Shaping a nanobody against a peroxiredoxin

An exposed protein surface that mixes greasy side chains with charged ones poses a chemical problem: a binder must cover the hydrocarbon while replacing the water it strips from polar groups. Here that surface belongs to a peroxiredoxin from Alphaproteobacteria, and the binder is a nanobody. All structures and outcomes below come from computed models of the complex, not from measurement.

Target sequence: MAVDTDTQLRTVEHLTGRDLPPLILPATNGQNVFCTDLAGWSVFYFYPRTSPPNAMPIEGWNEIPGARGCTPQSCGFRDHFEDLKSAGATAVFGVSAQDTDYQREAVDRLRLPFPLISDTGMLFHRTLGLPVFTAAGLTLYGRVTLVTFGNSIKQVFDPVSDPAGNAQTVLAHLKTQQQE

Starting nanobody: EVQLVESGGGLVQPGGSLRLSCAASGRTSSINSMAWFRQAPGQEREFVAGILKILGETLYADSVRGRFTNSRDNSKNTLYLQMNSLRAEDTAVYYCAAINKVFVLDDNSAKLFAYWGQGTLVTVSS

Backbone model:
Amino acid sequence: MAVDTDTQLRTVEHLTGRDLPPLILPATNGQNVFCTDLAGWSVFYFYPRTSPPNAMPIEGWNEIPGARGCTPQSCGFRDHFEDLKSAGATAVFGVSAQDTDYQREAVDRLRLPFPLISDTGMLFHRTLGLPVFTAAGLTLYGRVTLVTFGNSIKQVFDPVSDPAGNAQTVLAHLKTQQQE
Amino acid sequence: EVQLVESGGGLVQPGGSLRLSCAASGRTSSINSMAWFRQAPGQEREFVAGILKILGETLYADSVRGRFTNSRDNSKNTLYLQMNSLRAEDTAVYYCAAINKVFVLDDNSAKLFAYWGQGTLVTVSS
């Protein structure tokens, strides 16, 4: 019976207003991110897994709903990074379950101006109930974007049905927050 | 501030048992991670066992799994390490560590802990 899985997925829908848990997670910039010590507006976009261009593809990947789109999503946040900062974002993070060495490949290849956070312990899922799925024996994050102020979650984007346009959606949200 | 005081170390024969205690005082309600680390002379500090309060989870290094049991007494703010079937390679100074954050507990996490006890020596020798 998968009732507990459905309950965990439903808790993501009500994360607005909750605080981030006090996690410390490693990131591709060589630093640890202290999730509750961030000031101002932060963006956390969760994604399943990037694929290096010459790596063997995961069998069945294209048939898994929501699995594709990590590169266009990251590129969207890269391309709009300066706009996001002008709209008030102090930090942008991509978050996935791969280790930092794996994530560095994507940062270097895509020239991301922001770090990727490694959550190999699935601590965000285990504390906040963020959605996950399994592919080829790997447990991977579903595509959700959180916008926080300080440690408070202010907006949840779930589902992220257009990964390439996710950064623009977040930008529009931040611009509404610039109003008093 | 949090203060940690370890006790219970001593000399024990191989195959014997010891129970270590780590008494916490100060702002203990903010603690989210507690762990035991150990350090033998000339060695790096290594993870032994830990508790992640938010997750209700107890973790063990592979070298001690099945022999050591970690537990907490919340009413006394005390972390215990029950060490059974002790071996010569368990000889070390055992340290209690704590912090108000949550992260993966392993050998590399020692540098992330904010509060440390003074250590208690365990010697396993015939």

Numbering runs sequentially along each chain, without an antibody scheme. The target offers a stretch running from Pro22 into the strand residues Leu23 and Ile24, with Phe34, Thr36 and Asp37 nearby, and a helix bearing Leu123, Arg126 and Thr127. The nanobody meets it mainly through its CDR2 and CDR3 loops. Swaps always refer to the nanobody, and each design is built on and compared with the best design so far, initially the starting sequence.

1. p.Val102Tyr/p.Val104Ala alters CDR3. Val102 forms backbone hydrogen bonds with the target's Pro22 and Ile24 and rests against its Leu23, while Val104 grazes the target's Gly121 and Leu123. The pair is predicted to destabilize the complex severely. No reliable pose emerges, so new contacts cannot be read, but a bulky tyrosine might crowd the backbone pairing.

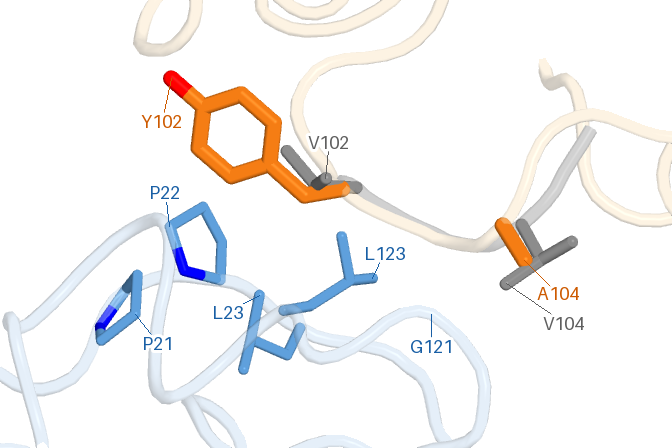
The swaps p.Val102Tyr/p.Val104Ala near target Pro22, Leu23, Gly121 and Leu123, with old side chains gray, new ones orange and target residues blue. Throughout, dashed lines are the polar contacts of just the one model drawn; a bond that most other predictions lack is treated as absent in the text.

2. In p.Asn32Ile/p.Ile54Asp, Asn32 of CDR1 brushes the target's Pro22, and Ile54 of CDR2 lightly meets both that proline and the target's Thr127. This design is expected to be a far weaker binder. Its placement is uncertain; one possible cost is putting a carboxylate beside the nonpolar proline ring.

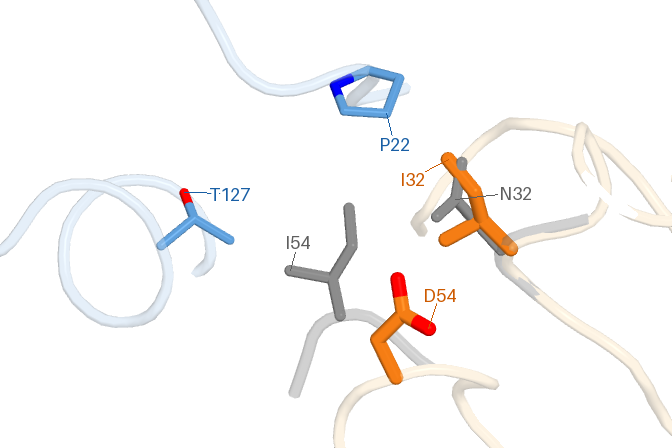
The p.Asn32Ile/p.Ile54Asp variant laid onto the earlier pose, beside target Pro22 and Thr127.

3. p.Glu57Gln/p.Val102Tyr changes Glu57 of CDR2, which forms a salt bridge with the target's Arg126, and the strand-pairing Val102. The modelled interface deteriorates sharply, leaving no trustworthy geometry. Glutamine lacks the charge for a salt bridge, although the tyrosine shared with design 1 could also be responsible.

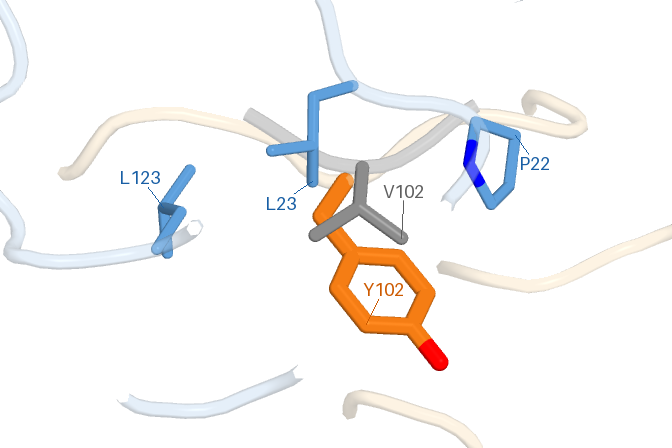
The p.Val102Tyr swap overlaid on the earlier pose, with target Pro22, Leu23 and Leu123.

4. p.Ile54Leu/p.Phe103Ser reshapes the side chain skimming the target's Pro22 and Thr127 and removes a CDR3 ring that lies against its Ile24. The design is predicted to bind worse, and its docking is unsettled. Serine would leave that isoleucine less covered, a plausible but unproven cause.

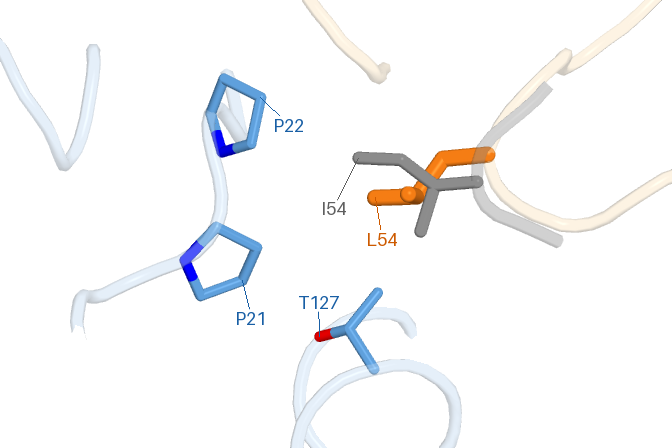
The p.Ile54Leu swap next to target Pro21, Pro22 and Thr127.

5. p.Val102Thr/p.Leu112Ile involves the valine against the target's Leu23 and a CDR3 leucine just reaching the target's Ile24 and Asn32. Together they are predicted to be very damaging, and no dependable complex forms. Threonine keeps valine's shape but trades a methyl for a hydroxyl, which may suit a greasy neighbour poorly.

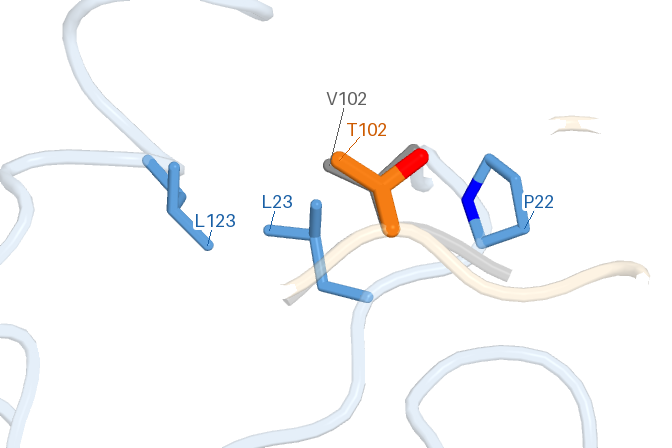
The p.Val102Thr swap among target Pro22, Leu23 and Leu123.

6. With p.Glu57Asp/p.Leu112Glu, the partner of the target's Arg126 is shortened, and the leucine near the target's Ile24 and Asn32 becomes an acid. Predicted binding is much worse, with no clear orientation. Aspartate may fall short of the arginine, or the new charge may sit badly beside the isoleucine.

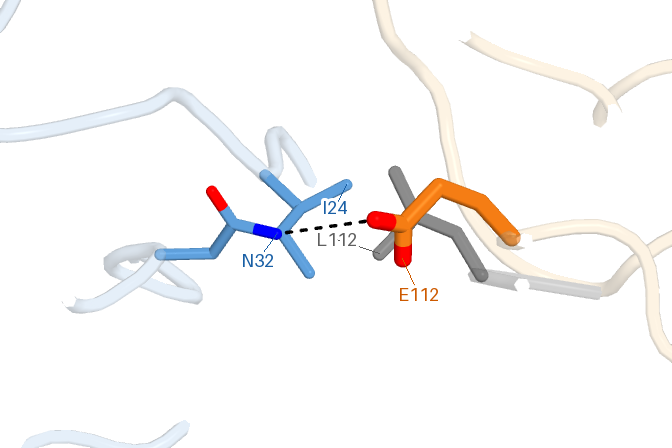
The p.Leu112Glu swap beside target Ile24 and Asn32.

7. p.Asn32Tyr/p.Lys101Leu replaces the asparagine at the edge of the target's Pro22 and a busy CDR3 lysine. Lys101 lies along the target's Pro22 and Ile24, hydrogen-bonds to its Thr36 and forms a salt bridge with its Asp37. The swaps are predicted to destabilize the complex greatly. The model cannot place the nanobody with assurance; leucine offers the aspartate no polar partner, which may contribute.

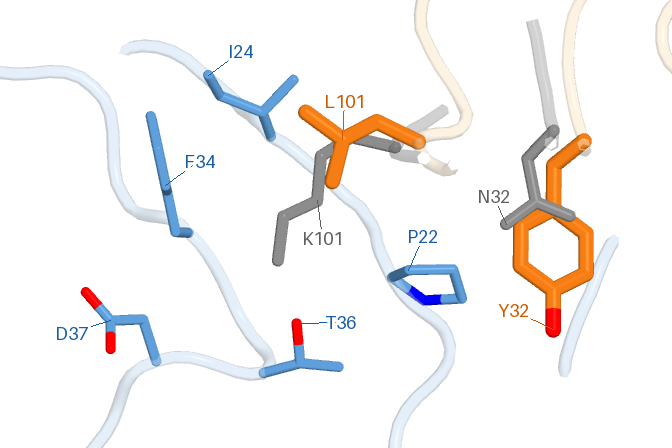
The swaps p.Asn32Tyr/p.Lys101Leu with target Pro22, Ile24, Phe34, Thr36 and Asp37.

8. p.Leu55Glu/p.Val102Ala changes Leu55 of CDR2, which leans on the target's Arg126, and Val102, which covers its Leu23. A much weaker binder is expected, and the pose is doubtful. Both swaps give up hydrophobic surface, which an extra acid near the arginine apparently cannot repay.

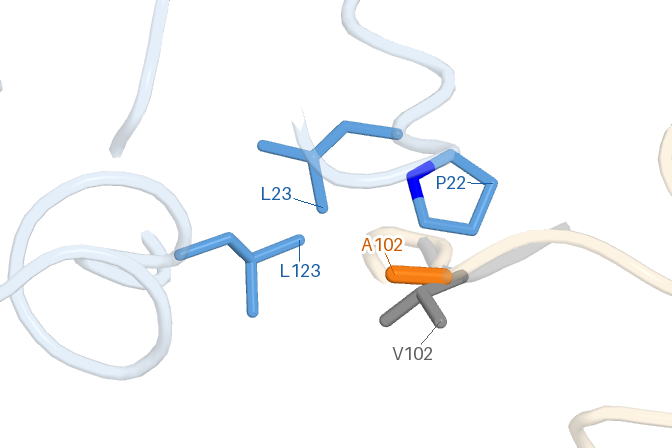
The p.Val102Ala swap superimposed on the earlier pose, near target Pro22, Leu23 and Leu123.

9. In p.Ile99Leu/p.Val104Phe, Ile99 of CDR3 has no lasting contact with the target, and Val104 only skims the target's Gly121 and Leu123. The modelled interface deteriorates badly, without a credible arrangement. There may be too little room for a phenyl ring against the glycine backbone.

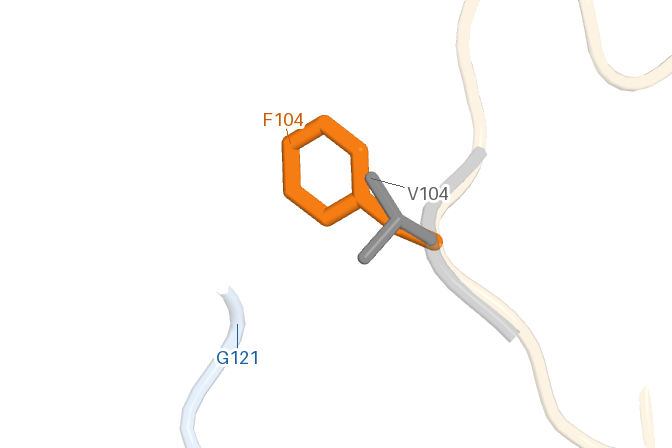
The p.Val104Phe swap beside target Gly121.

10. p.Ile99Tyr/p.Phe103His enlarges the noncontacting Ile99 and puts a more polar ring where Phe103 meets the target's Ile24. This is predicted to be highly damaging. With no firm pose to inspect, a distorted CDR3 and poorer hydrophobic cover are both possible explanations.

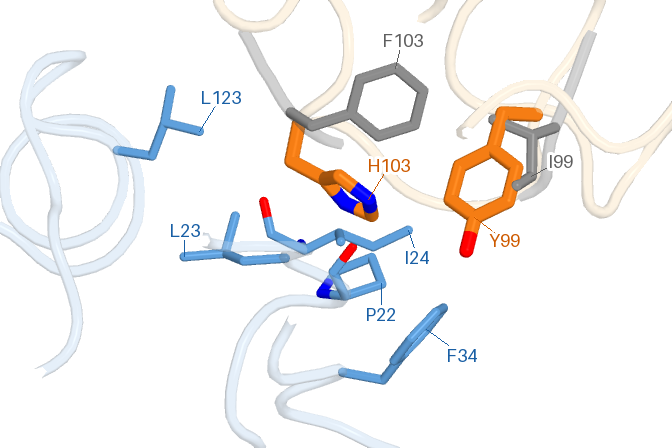
The p.Ile99Tyr/p.Phe103His variant set on the earlier pose, with target Pro22, Leu23, Ile24, Phe34 and Leu123.

11. p.Ile54Gln/p.Leu112Gln puts amides at two light contacts, Ile54 by the target's Pro22 and Thr127, and Leu112 by its Ile24 and Asn32. The design is predicted to bind far worse and finds no convincing placement. Even marginal hydrophobic contacts may help exclude water or support the loops.

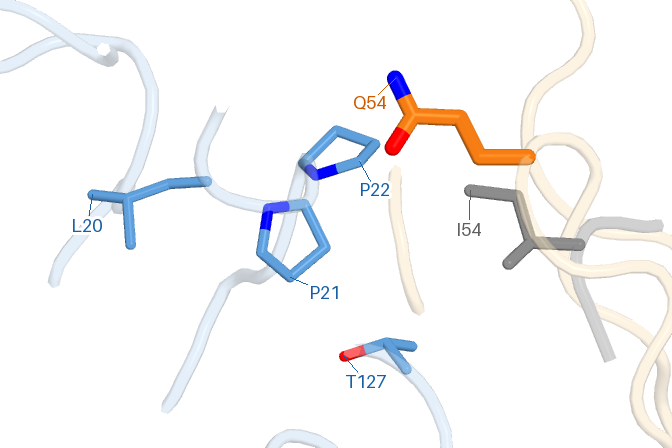
The p.Ile54Gln swap near target Leu20, Pro21, Pro22 and Thr127.

12. p.Ile54Thr/p.Leu112Tyr revisits those positions, on the fringes of the target's Pro22 and Ile24 respectively. A large destabilization of the complex is predicted, again with unresolved geometry. Threonine supplies less hydrocarbon and tyrosine needs more room, but their effects cannot be separated.

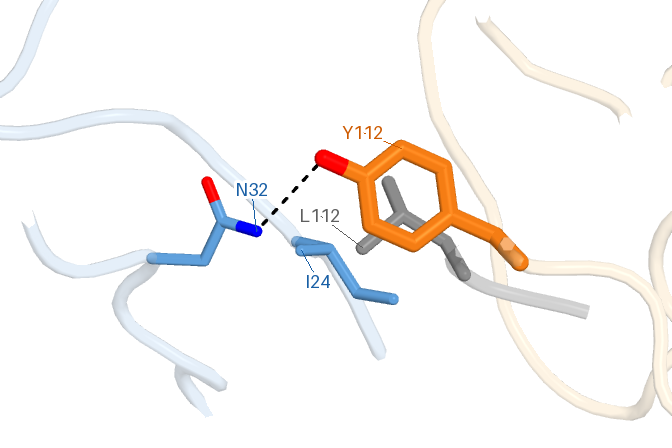
The p.Leu112Tyr swap next to target Ile24 and Asn32.

13. p.Ile54Leu/p.Lys101Tyr changes the isoleucine grazing the target's Pro22 and Thr127 and the lysine that spans its Pro22, Ile24, Thr36 and Asp37. The modelled interface improves greatly, making this the best design so far. Leu54 now sits snugly against the target's Pro22 and Thr127. Tyr101 gives up the salt bridge and the bond to the target's Thr36, but keeps contact with its Pro22 and Ile24, reaches its Phe34 and hydrogen-bonds to its Asp37. A ring with a polar tip seems well matched to a greasy patch ending in an acid, though neither swap is tested alone. Leu54 also appears in design 4, so a losing pair need not condemn both members.

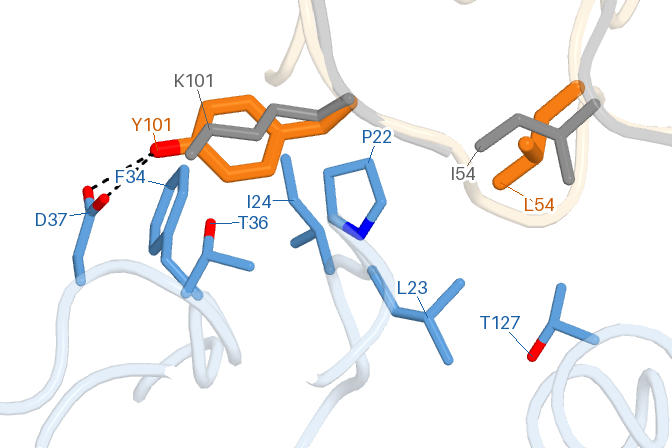
The swaps p.Ile54Leu/p.Lys101Tyr with target Pro22, Ile24, Phe34, Asp37 and Thr127.

14. p.Ser30Lys/p.Gly56Asp, added to design 13, alters a CDR1 and a CDR2 residue that make no persistent target contact. The pair is predicted to be advantageous and is carried forward. Neither new side chain settles on the target. Elsewhere, Tyr101 gains the target's Leu23 and Val104 closes onto its Gly121 and Leu123, while Phe103 loses its hold on the target's Ile24. The effect seems indirect, and the contacts do not reveal its cause.

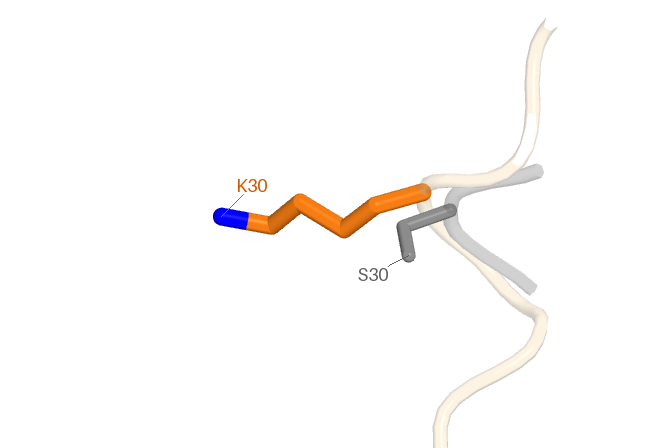
The p.Ser30Lys swap, with no target residue close enough to draw.

15. p.Glu57Arg/p.Tyr101Phe reverses the charge facing the target's Arg126 and removes the hydroxyl bonded to its Asp37, keeping the ring that covers its Pro22, Leu23, Ile24 and Phe34. The result is expected to be a far weaker binder than design 14. No secure pose remains; repulsion between arginines and the lost hydrogen bond could each contribute.

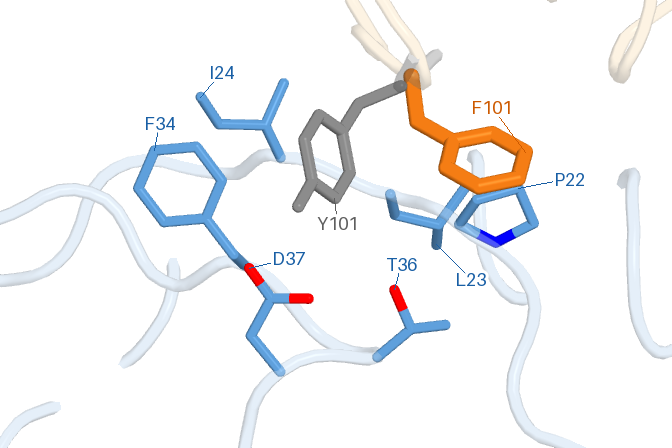
The p.Tyr101Phe swap laid onto the earlier pose, with target Pro22, Ile24, Phe34 and Asp37.

16. p.Leu55Phe/p.Tyr101Lys enlarges the leucine now resting on the target's Arg126 and Thr127, and returns lysine where tyrosine covers the target's strand and bonds to its Asp37. Binding is predicted to be worse than for design 14. Phe55 adds contact with the target's Leu123, and Lys101 regains its original polar partners but misses the target's Leu23 and Phe34. Phe103 returns to the target's Ile24, while Leu54 leaves its Thr127 and Val104 withdraws from its Gly121 and Leu123. Broad packing may matter more here than the salt bridge, although Phe55 could also be shifting the fit.

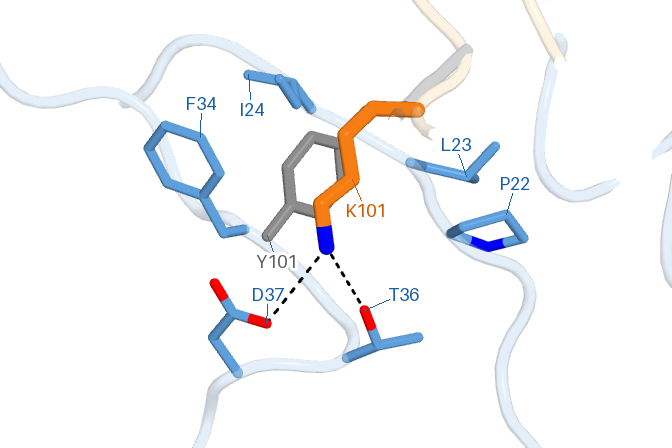
The p.Tyr101Lys swap among target Pro22, Ile24, Phe34, Thr36 and Asp37.

17. p.Asn32Gln/p.Ile99Leu, made on design 14, lengthens the asparagine brushing the target's Pro22 and reshapes an isoleucine with no stable target contact. The swaps are predicted to stabilize the complex and are kept. Gln32 now lies against the target's Pro22, probably thanks to its extra methylene, and Leu99 just reaches the target's Ile24. Leu99's presence here suggests that Phe104 is the likelier problem in design 9, though the backgrounds differ.

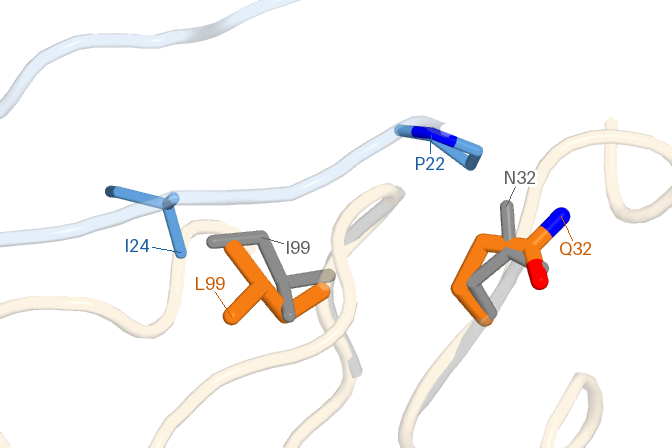
The swaps p.Asn32Gln/p.Ile99Leu beside target Pro22 and Ile24.

Design 17 is the best overall, with a confidently modelled interface and far better predicted binding than the start. It carries p.Ser30Lys/p.Asn32Gln/p.Ile54Leu/p.Gly56Asp/p.Ile99Leu/p.Lys101Tyr.

Final nanobody: EVQLVESGGGLVQPGGSLRLSCAASGRTSKIQSMAWFRQAPGQEREFVAGILKLLDETLYADSVRGRFTNSRDNSKNTLYLQMNSLRAEDTAVYYCAALNYVFVLDDNSAKLFAYWGQGTLVTVSS

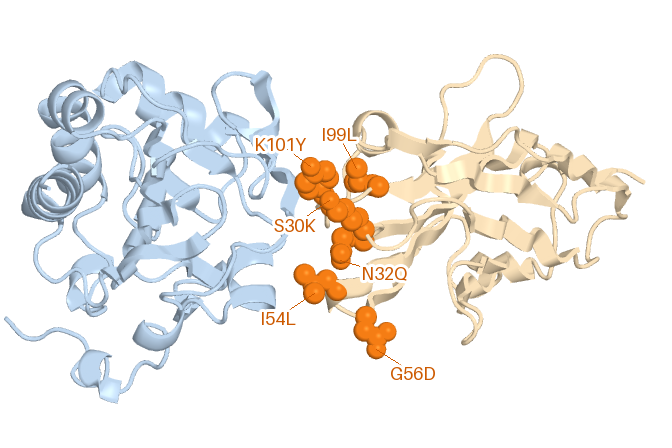
The whole final complex, with the target pale blue, the nanobody pale orange and side chains that differ from the start as orange spheres.

Since every design changes two residues, preferences at single positions remain inferences. The predictions favor a nanobody that pairs backbones with the target's Pro22 and Ile24 through Val102, whose compact side chain also meets the target's Leu23 and Leu123. They favor tyrosine at 101, covering the target's Pro22, Leu23, Ile24 and Phe34 while bonding to its Asp37, and Glu57 with Leu55 against the target's Arg126. Around this core, they favor close-fitting side chains: Gln32 and Leu54 on the target's Pro22, Val104 on its Gly121 and Leu123, and Leu112 on its Ile24. Lys30 and Asp56 appear helpful as a pair without direct contact.

The predictions disfavor designs that replace Val102, Val104, Phe103 or Leu112, that make position 54 polar, that shorten, neutralize or reverse the charged Glu57, or that leave position 101 without a polar tip for the target's Asp37.